Client: My target is an exonuclease domain-containing protein from Oceanospirillales: MKLICLDLEASGLGPGSYPIEVAWKSTEHECDNFFIDPGSVPGWDFWDDFAEEMHGICRAELHQSGISVTDACDRLNAKLQGQDVISDAWEFDSFWLRRLFEAADRAMMFRLIGLSEVLSPEELIQYRFVCKAQLRRHRAMADVNHILQAIHSVKYSAD

My starting design is an 83-residue minibinder: MRFRFRFANSSEREETKEFFYAMFLFLLRQLKELLEEGIISKEEYKRLVEKLKEAFEKALDNGDEEEFREEFMEIYYEIIKAQ

Where does it sit?

Consultant: It meets the target mainly along its first helix. Binder Phe19, Met23 and Phe26 cover target loop residues Leu13, Gly14 and Pro15 and helical Glu91, Phe92 and Phe95. On either side, binder glutamates pair with target Arg98, Arg99 and Arg128. All structures and binding effects here come from computation, not measurement.

Client: Should M1N+F26Y go into affinity maturation? Binder Met1, in a loop, has no steady contact; Phe26 rests against target Glu91 and Phe92.

Consultant: Yes; predicted binding improves, so both carry forward. Tyr26 keeps those partners, Asn1 stays free, and binder Leu25 now meets Glu91. A hydroxyl may suit this partly polar spot, but neither edit is isolated.

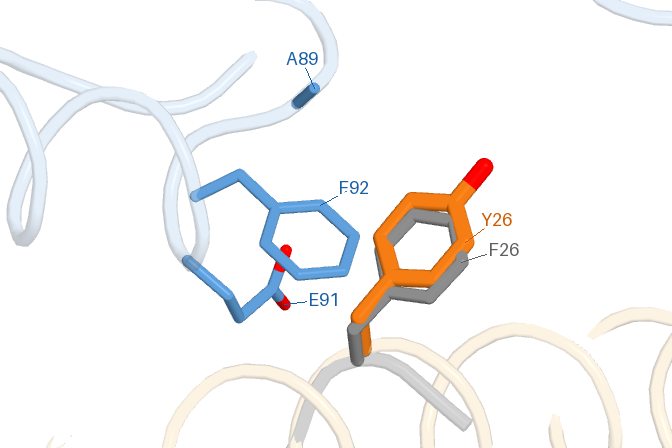
F26Y beside target Glu91 and Phe92, with the old side chain gray, the new orange and target residues blue. These views use one predicted model apiece and draw its polar contacts as dashes; the description keeps to bonds found in a majority of the models.

Client: Is predicted binding lost with E15Y+E37Q? Glu15 pairs with target Arg99; Glu37 pairs with target Arg128 and touches Ile125.

Consultant: No, it's expected to hold, though neither edit is kept. Tyr15 meets target Phe95 and Arg99 and hydrogen-bonds to Glu102, while the pose shifts. New packing may offset the two lost salt bridges.

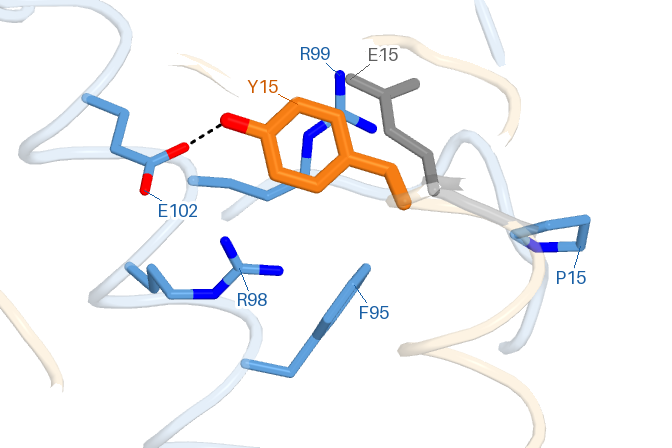
E15Y beside target Phe95, Arg99 and Glu102.

Client: How does F19L+M73K rank against the best design so far? Phe19 touches target Leu13, Gly14, Pro15, Phe92 and Phe95; binder Met73, on helix three, has no steady partner.

Consultant: The best design so far is predicted to bind far more strongly. Leu19 loses target Leu13 and Phe92, and Lys73 finds no lasting contact. Leucine may be too small to span the patch.

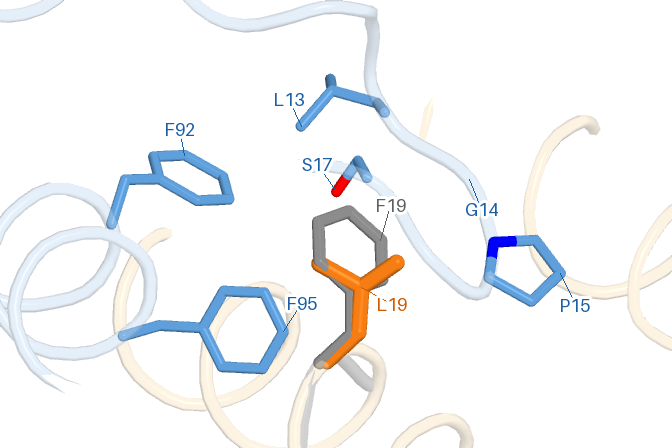
F19L beside target Leu13, Phe92 and Phe95.

Client: Which is predicted to bind more tightly, A22R+L25H or the best design so far? Ala22 grazes target Glu91, Phe92 and Phe95; binder Leu25 leans on Glu91.

Consultant: Neither; they look equivalent in the predictions, so nothing changes. Arg22 hydrogen-bonds to target Ser94 and Glu91's backbone, but His25 only brushes Glu91, and binder Arg29 loses its bond to target Asp88's backbone. These may cancel.

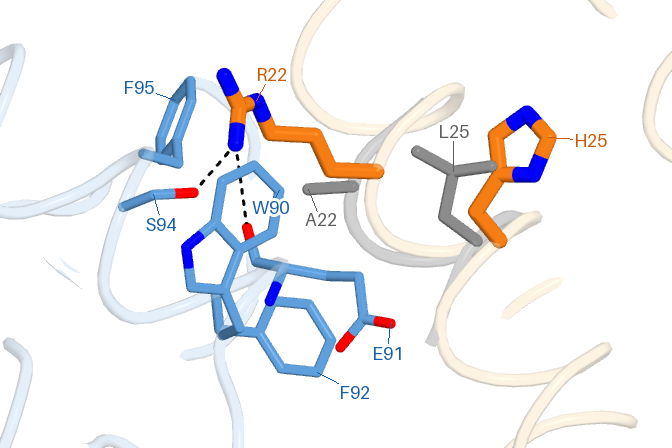
A22R+L25H beside target Glu91, Ser94 and Phe95.

Client: Is modelled binding preserved with F19I+M23L? Phe19 spans the target's loop and phenylalanines; Met23 touches target Leu13 and Phe92.

Consultant: No, predicted binding is greatly reduced. No reliable pose emerges, so contacts can't explain it, though losing the ring is a plausible cause.

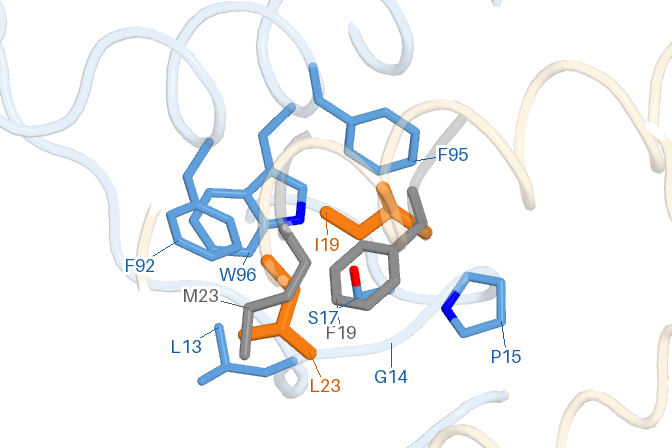
F19I+M23L with target Leu13, Phe92 and Phe95.

Client: Does F19L+E65D leave computed affinity intact? Phe19 fills that same patch, and Glu65, on helix three, touches target Pro15.

Consultant: No, predicted affinity drops. Leu19 retains only target Gly14 and Phe95, and Asp65 hardly reaches Pro15. Binder Phe72 and Met73 pick up target Phe92 and Phe50, apparently without making up the loss.

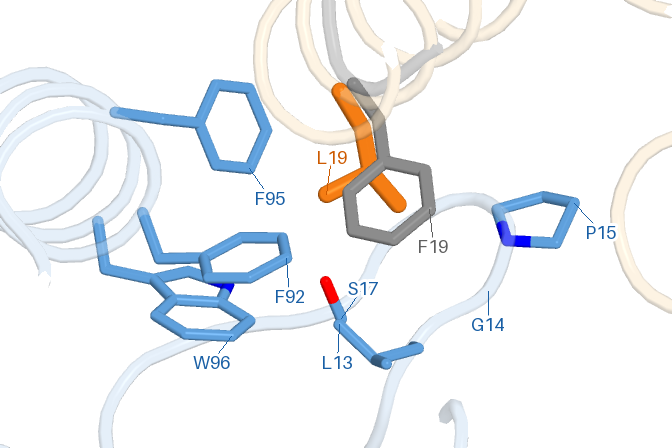
F19L beside target Gly14, Pro15 and Phe95.

Client: Should F19L+L25I go into affinity maturation? Phe19 sits between the target's loop and helix, and Leu25 against target Glu91.

Consultant: No; it's predicted to undermine binding severely. There is no dependable pose to interpret, but all three Leu19 variants fare worse, which points toward that shared edit.

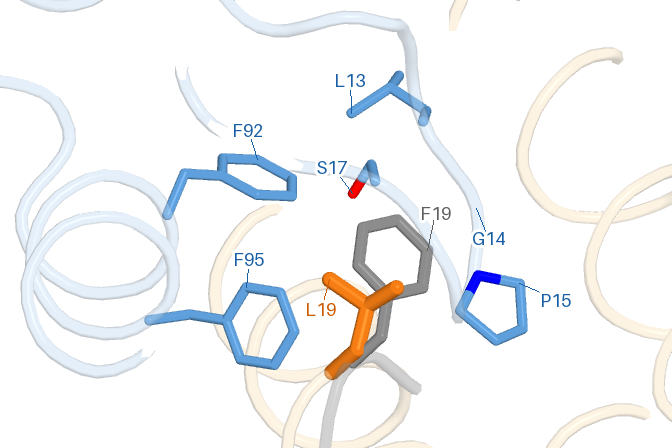
F19L with target Leu13, Pro15 and Phe92.

Client: Is predicted binding lost with Y26L+E37A? Tyr26 contacts target Glu91 and Phe92; Glu37 contacts target Ile125 and Arg128.

Consultant: Yes, computed binding declines sharply. Leu26 keeps both partners, but Ala37 loses the Arg128 salt bridge, and binder Arg29 lies near that like charge. The missing ring, the missing acid or both could matter.

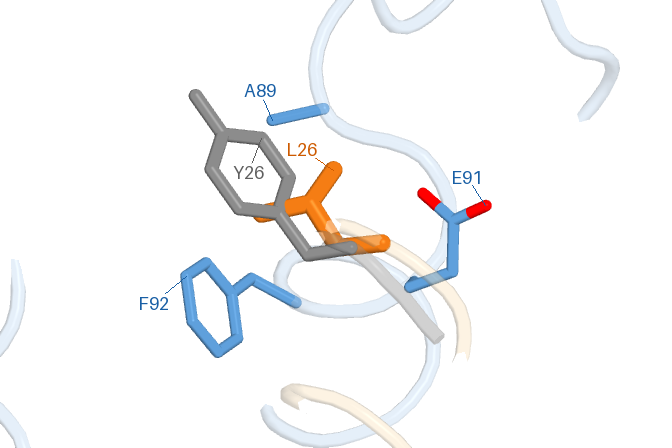
Y26L beside target Glu91 and Phe92.

Client: Rank E18K+Y26Q+E37K against the best design so far. Glu18 touches target Phe95, Tyr26 target Glu91 and Phe92, and Glu37 target Ile125 and Arg128.

Consultant: The best design so far is far stronger in the predictions. The variant can't be placed with confidence. Lysines near target arginines may be repelled, and the ring is gone too.

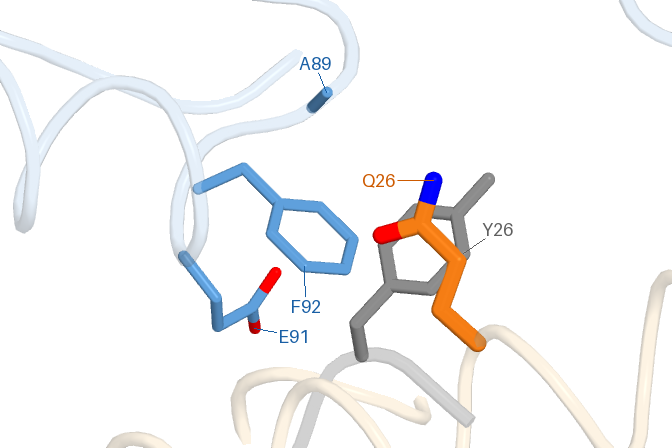
Y26Q with target Ala89, Glu91 and Phe92.

Client: Compare F5Y+E15Q with the best design so far: which is expected to bind tighter? Binder Phe5, in a loop, lacks a steady contact; Glu15 pairs with target Arg99.

Consultant: Neither; predicted binding is similar, and the edits aren't kept. Tyr5 stays free. Gln15 lies against target Phe95 and Arg99, hydrogen-bonding to Arg99 and Pro15's backbone, which may replace the salt bridge.

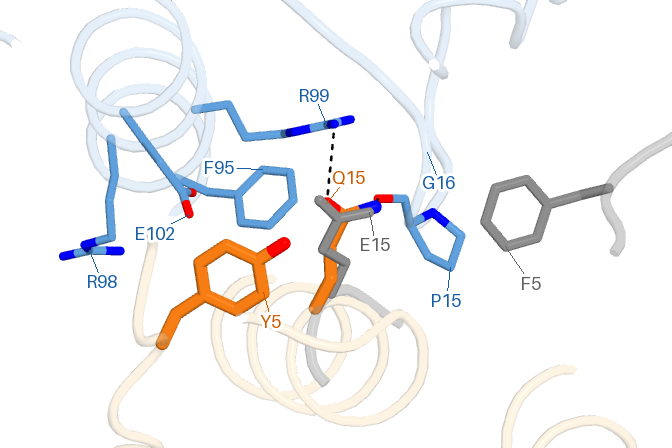
F5Y+E15Q with target Pro15, Phe95 and Arg99.

Client: Is modelled binding preserved with F19S+F20I? Both binder rings touch target Pro15, and Phe19 also covers the surrounding hydrophobic patch.

Consultant: No, it's expected to fall steeply. Without a trustworthy pose, I can only infer that small, polar serine leaves the patch uncovered; Ile20 may contribute.

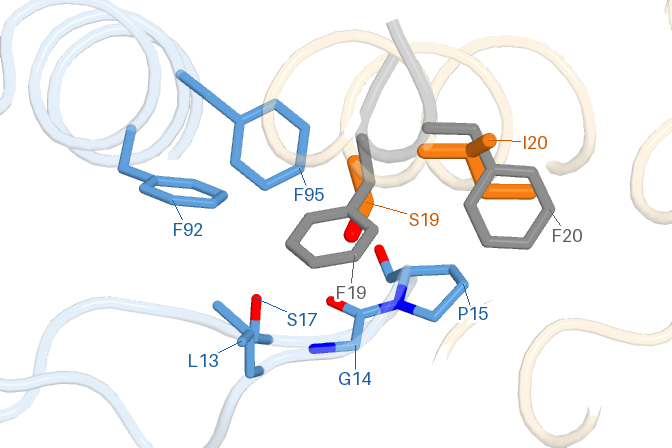
F19S+F20I laid onto the earlier design's pose, with target Pro15, Phe92 and Phe95.

Client: Does F19W+A22R+L25K leave computed affinity intact? Phe19 contacts the target's loop, Phe92 and Phe95; binder Ala22 skims both rings, and Leu25 meets target Glu91.

Consultant: No, predicted affinity drops greatly. Trp19 loses Phe92, and Lys25 scarcely reaches Glu91. Arg22 makes its earlier hydrogen bonds but sits near target Arg98. Excess bulk or charge repulsion could be responsible.

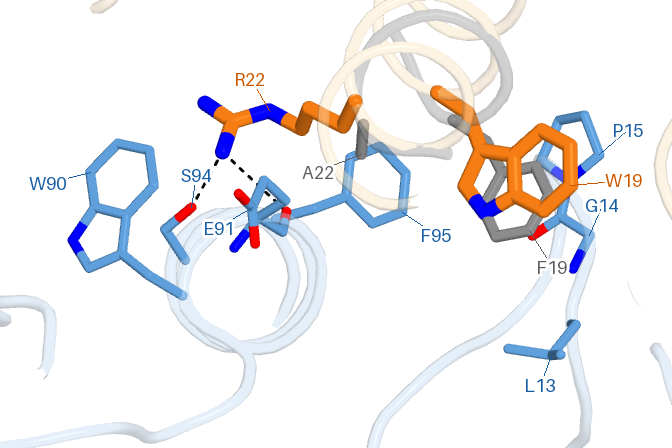
F19W+A22R beside target Leu13, Glu91, Ser94 and Phe95.

Client: Should Y26R+Q83Y go into affinity maturation? Tyr26 rests on target Glu91 and Phe92; the binder's terminal Gln83 grazes target Lys132.

Consultant: No; modelled binding is much weaker. Yet Arg26 adds a salt bridge to Glu91 and a hydrogen bond to target Asp88's backbone, and Tyr83 settles against Lys132. Binder Leu25 loses Glu91, but the contacts don't readily explain so large a drop.

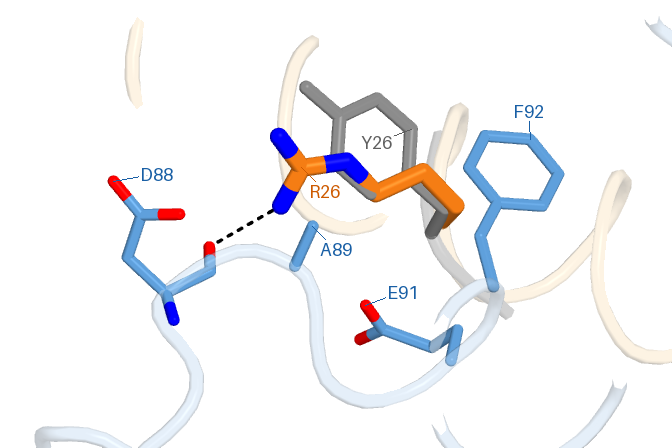
Y26R beside target Asp88, Glu91 and Phe92.

Client: Is predicted binding lost with E15L+E37D? These glutamates pair with target Arg99 and Arg128 respectively, and Glu37 also touches target Ile125.

Consultant: No, the prediction is a gain, and both edits carry forward. Leu15 nestles against target Pro15, Phe95 and Arg99; Asp37 loses its packing but keeps the salt bridge. Wider hydrophobic coverage may help, though the edits aren't separated.

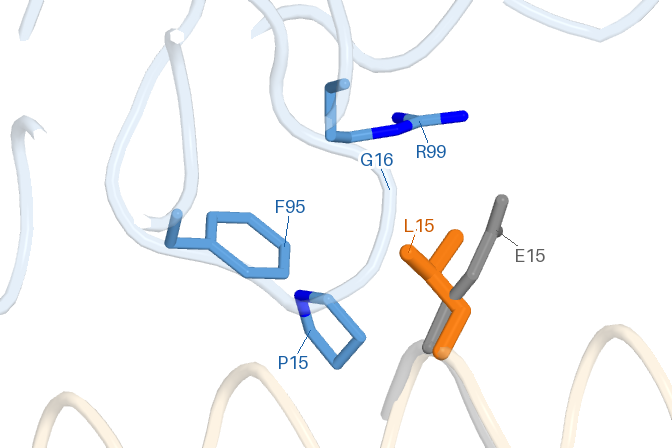
E15L beside target Pro15, Phe95 and Arg99.

Client: How does L15F+E18D+L25N rank against the best design so far? Leu15 has those three partners, Glu18 touches target Phe95 and pairs with Arg98, and Leu25 meets target Glu91.

Consultant: The variant is predicted to be stronger, so all three carry forward. Phe15 leaves target Pro15 and spans Phe95, Arg98, Arg99 and Glu102. Asp18 keeps its partners and adds packing against Arg98, while Asn25 only skims Glu91. Binder Glu12 gains a salt bridge to Arg99. A ring may suit the flat arginine groups, but no edit earns sole credit.

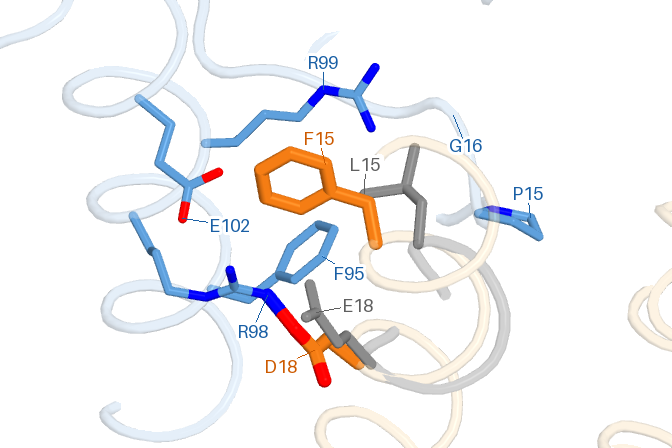
L15F+E18D beside target Phe95, Arg98, Arg99 and Glu102.

Client: Which is predicted to bind more tightly, M23A+R69Y or the best design so far? Met23 touches target Leu13 and Phe92; Arg69, on helix three, brushes target Phe46 and Asp48.

Consultant: Neither; they're computed to be about equal, so the edits aren't kept. Ala23 loses Leu13, while Tyr69 contacts target Leu13 and Gly14 and hydrogen-bonds to Leu13's backbone. Binder Phe72 also reaches Leu13 and Phe92, so helix three may compensate.

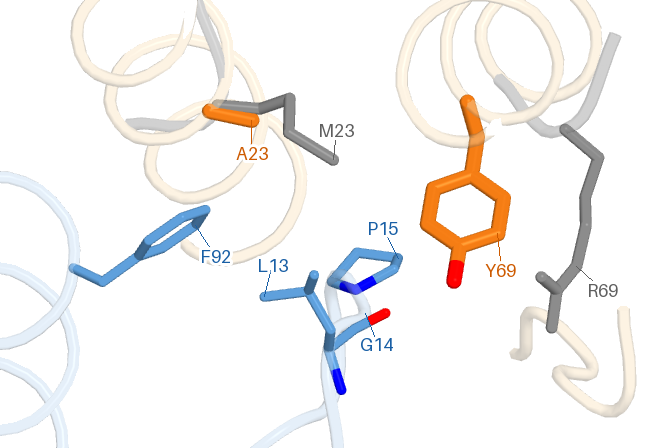
M23A+R69Y, with the old binder laid onto the new pose, beside target Leu13, Gly14 and Phe92.

Client: Which design is best overall?

Consultant: The one carrying M1N+E15F+E18D+L25N+F26Y+E37D relative to the start: NRFRFRFANSSEREFTKDFFYAMFNYLLRQLKELLEDGIISKEEYKRLVEKLKEAFEKALDNGDEEEFREEFMEIYYEIIKAQ

It is predicted to bind far better than the starting design, with a confidently modelled interface.

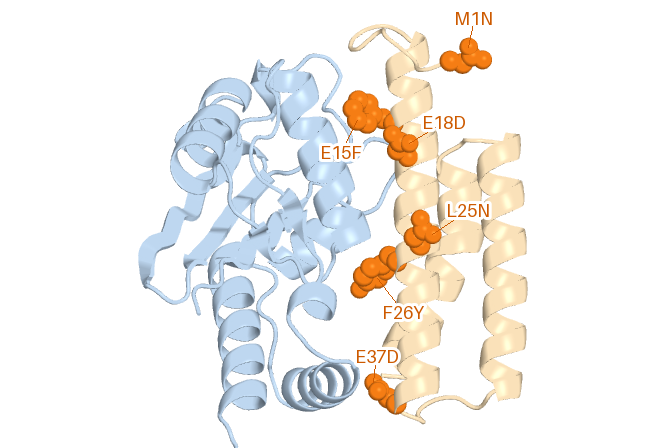
The final complex, with the target pale blue, the binder pale orange and side chains that differ from the start as orange spheres.

Client: What does this target want from a binder?

Consultant: The predictions favor an aromatic helix face flanked by acids. Keep binder Phe19 between the target's Leu13 loop and its Phe92 and Phe95, supported by binder Phe20 and Met23; the last can shrink, at least alongside Tyr69. They also favor binder Tyr26 against target Glu91 and Phe92, and a hydrophobic residue at binder position 15, phenylalanine in the best combination, against target Phe95 and Arg99.

Around that core, binder Glu12 and Asp18 pair with target Arg99 and Arg98, binder Glu33, Glu36 and Asp37 with target Arg128, and binder Arg29 with target Glu91. Binder position 25 tolerates polar residues.

Avoid replacing Phe19 with leucine, isoleucine, serine or tryptophan, or removing the ring at 26, and be wary of positive charges near the target's arginines. Every trial combines edits, so these preferences are inferences, and extra contacts alone don't ensure better predicted binding.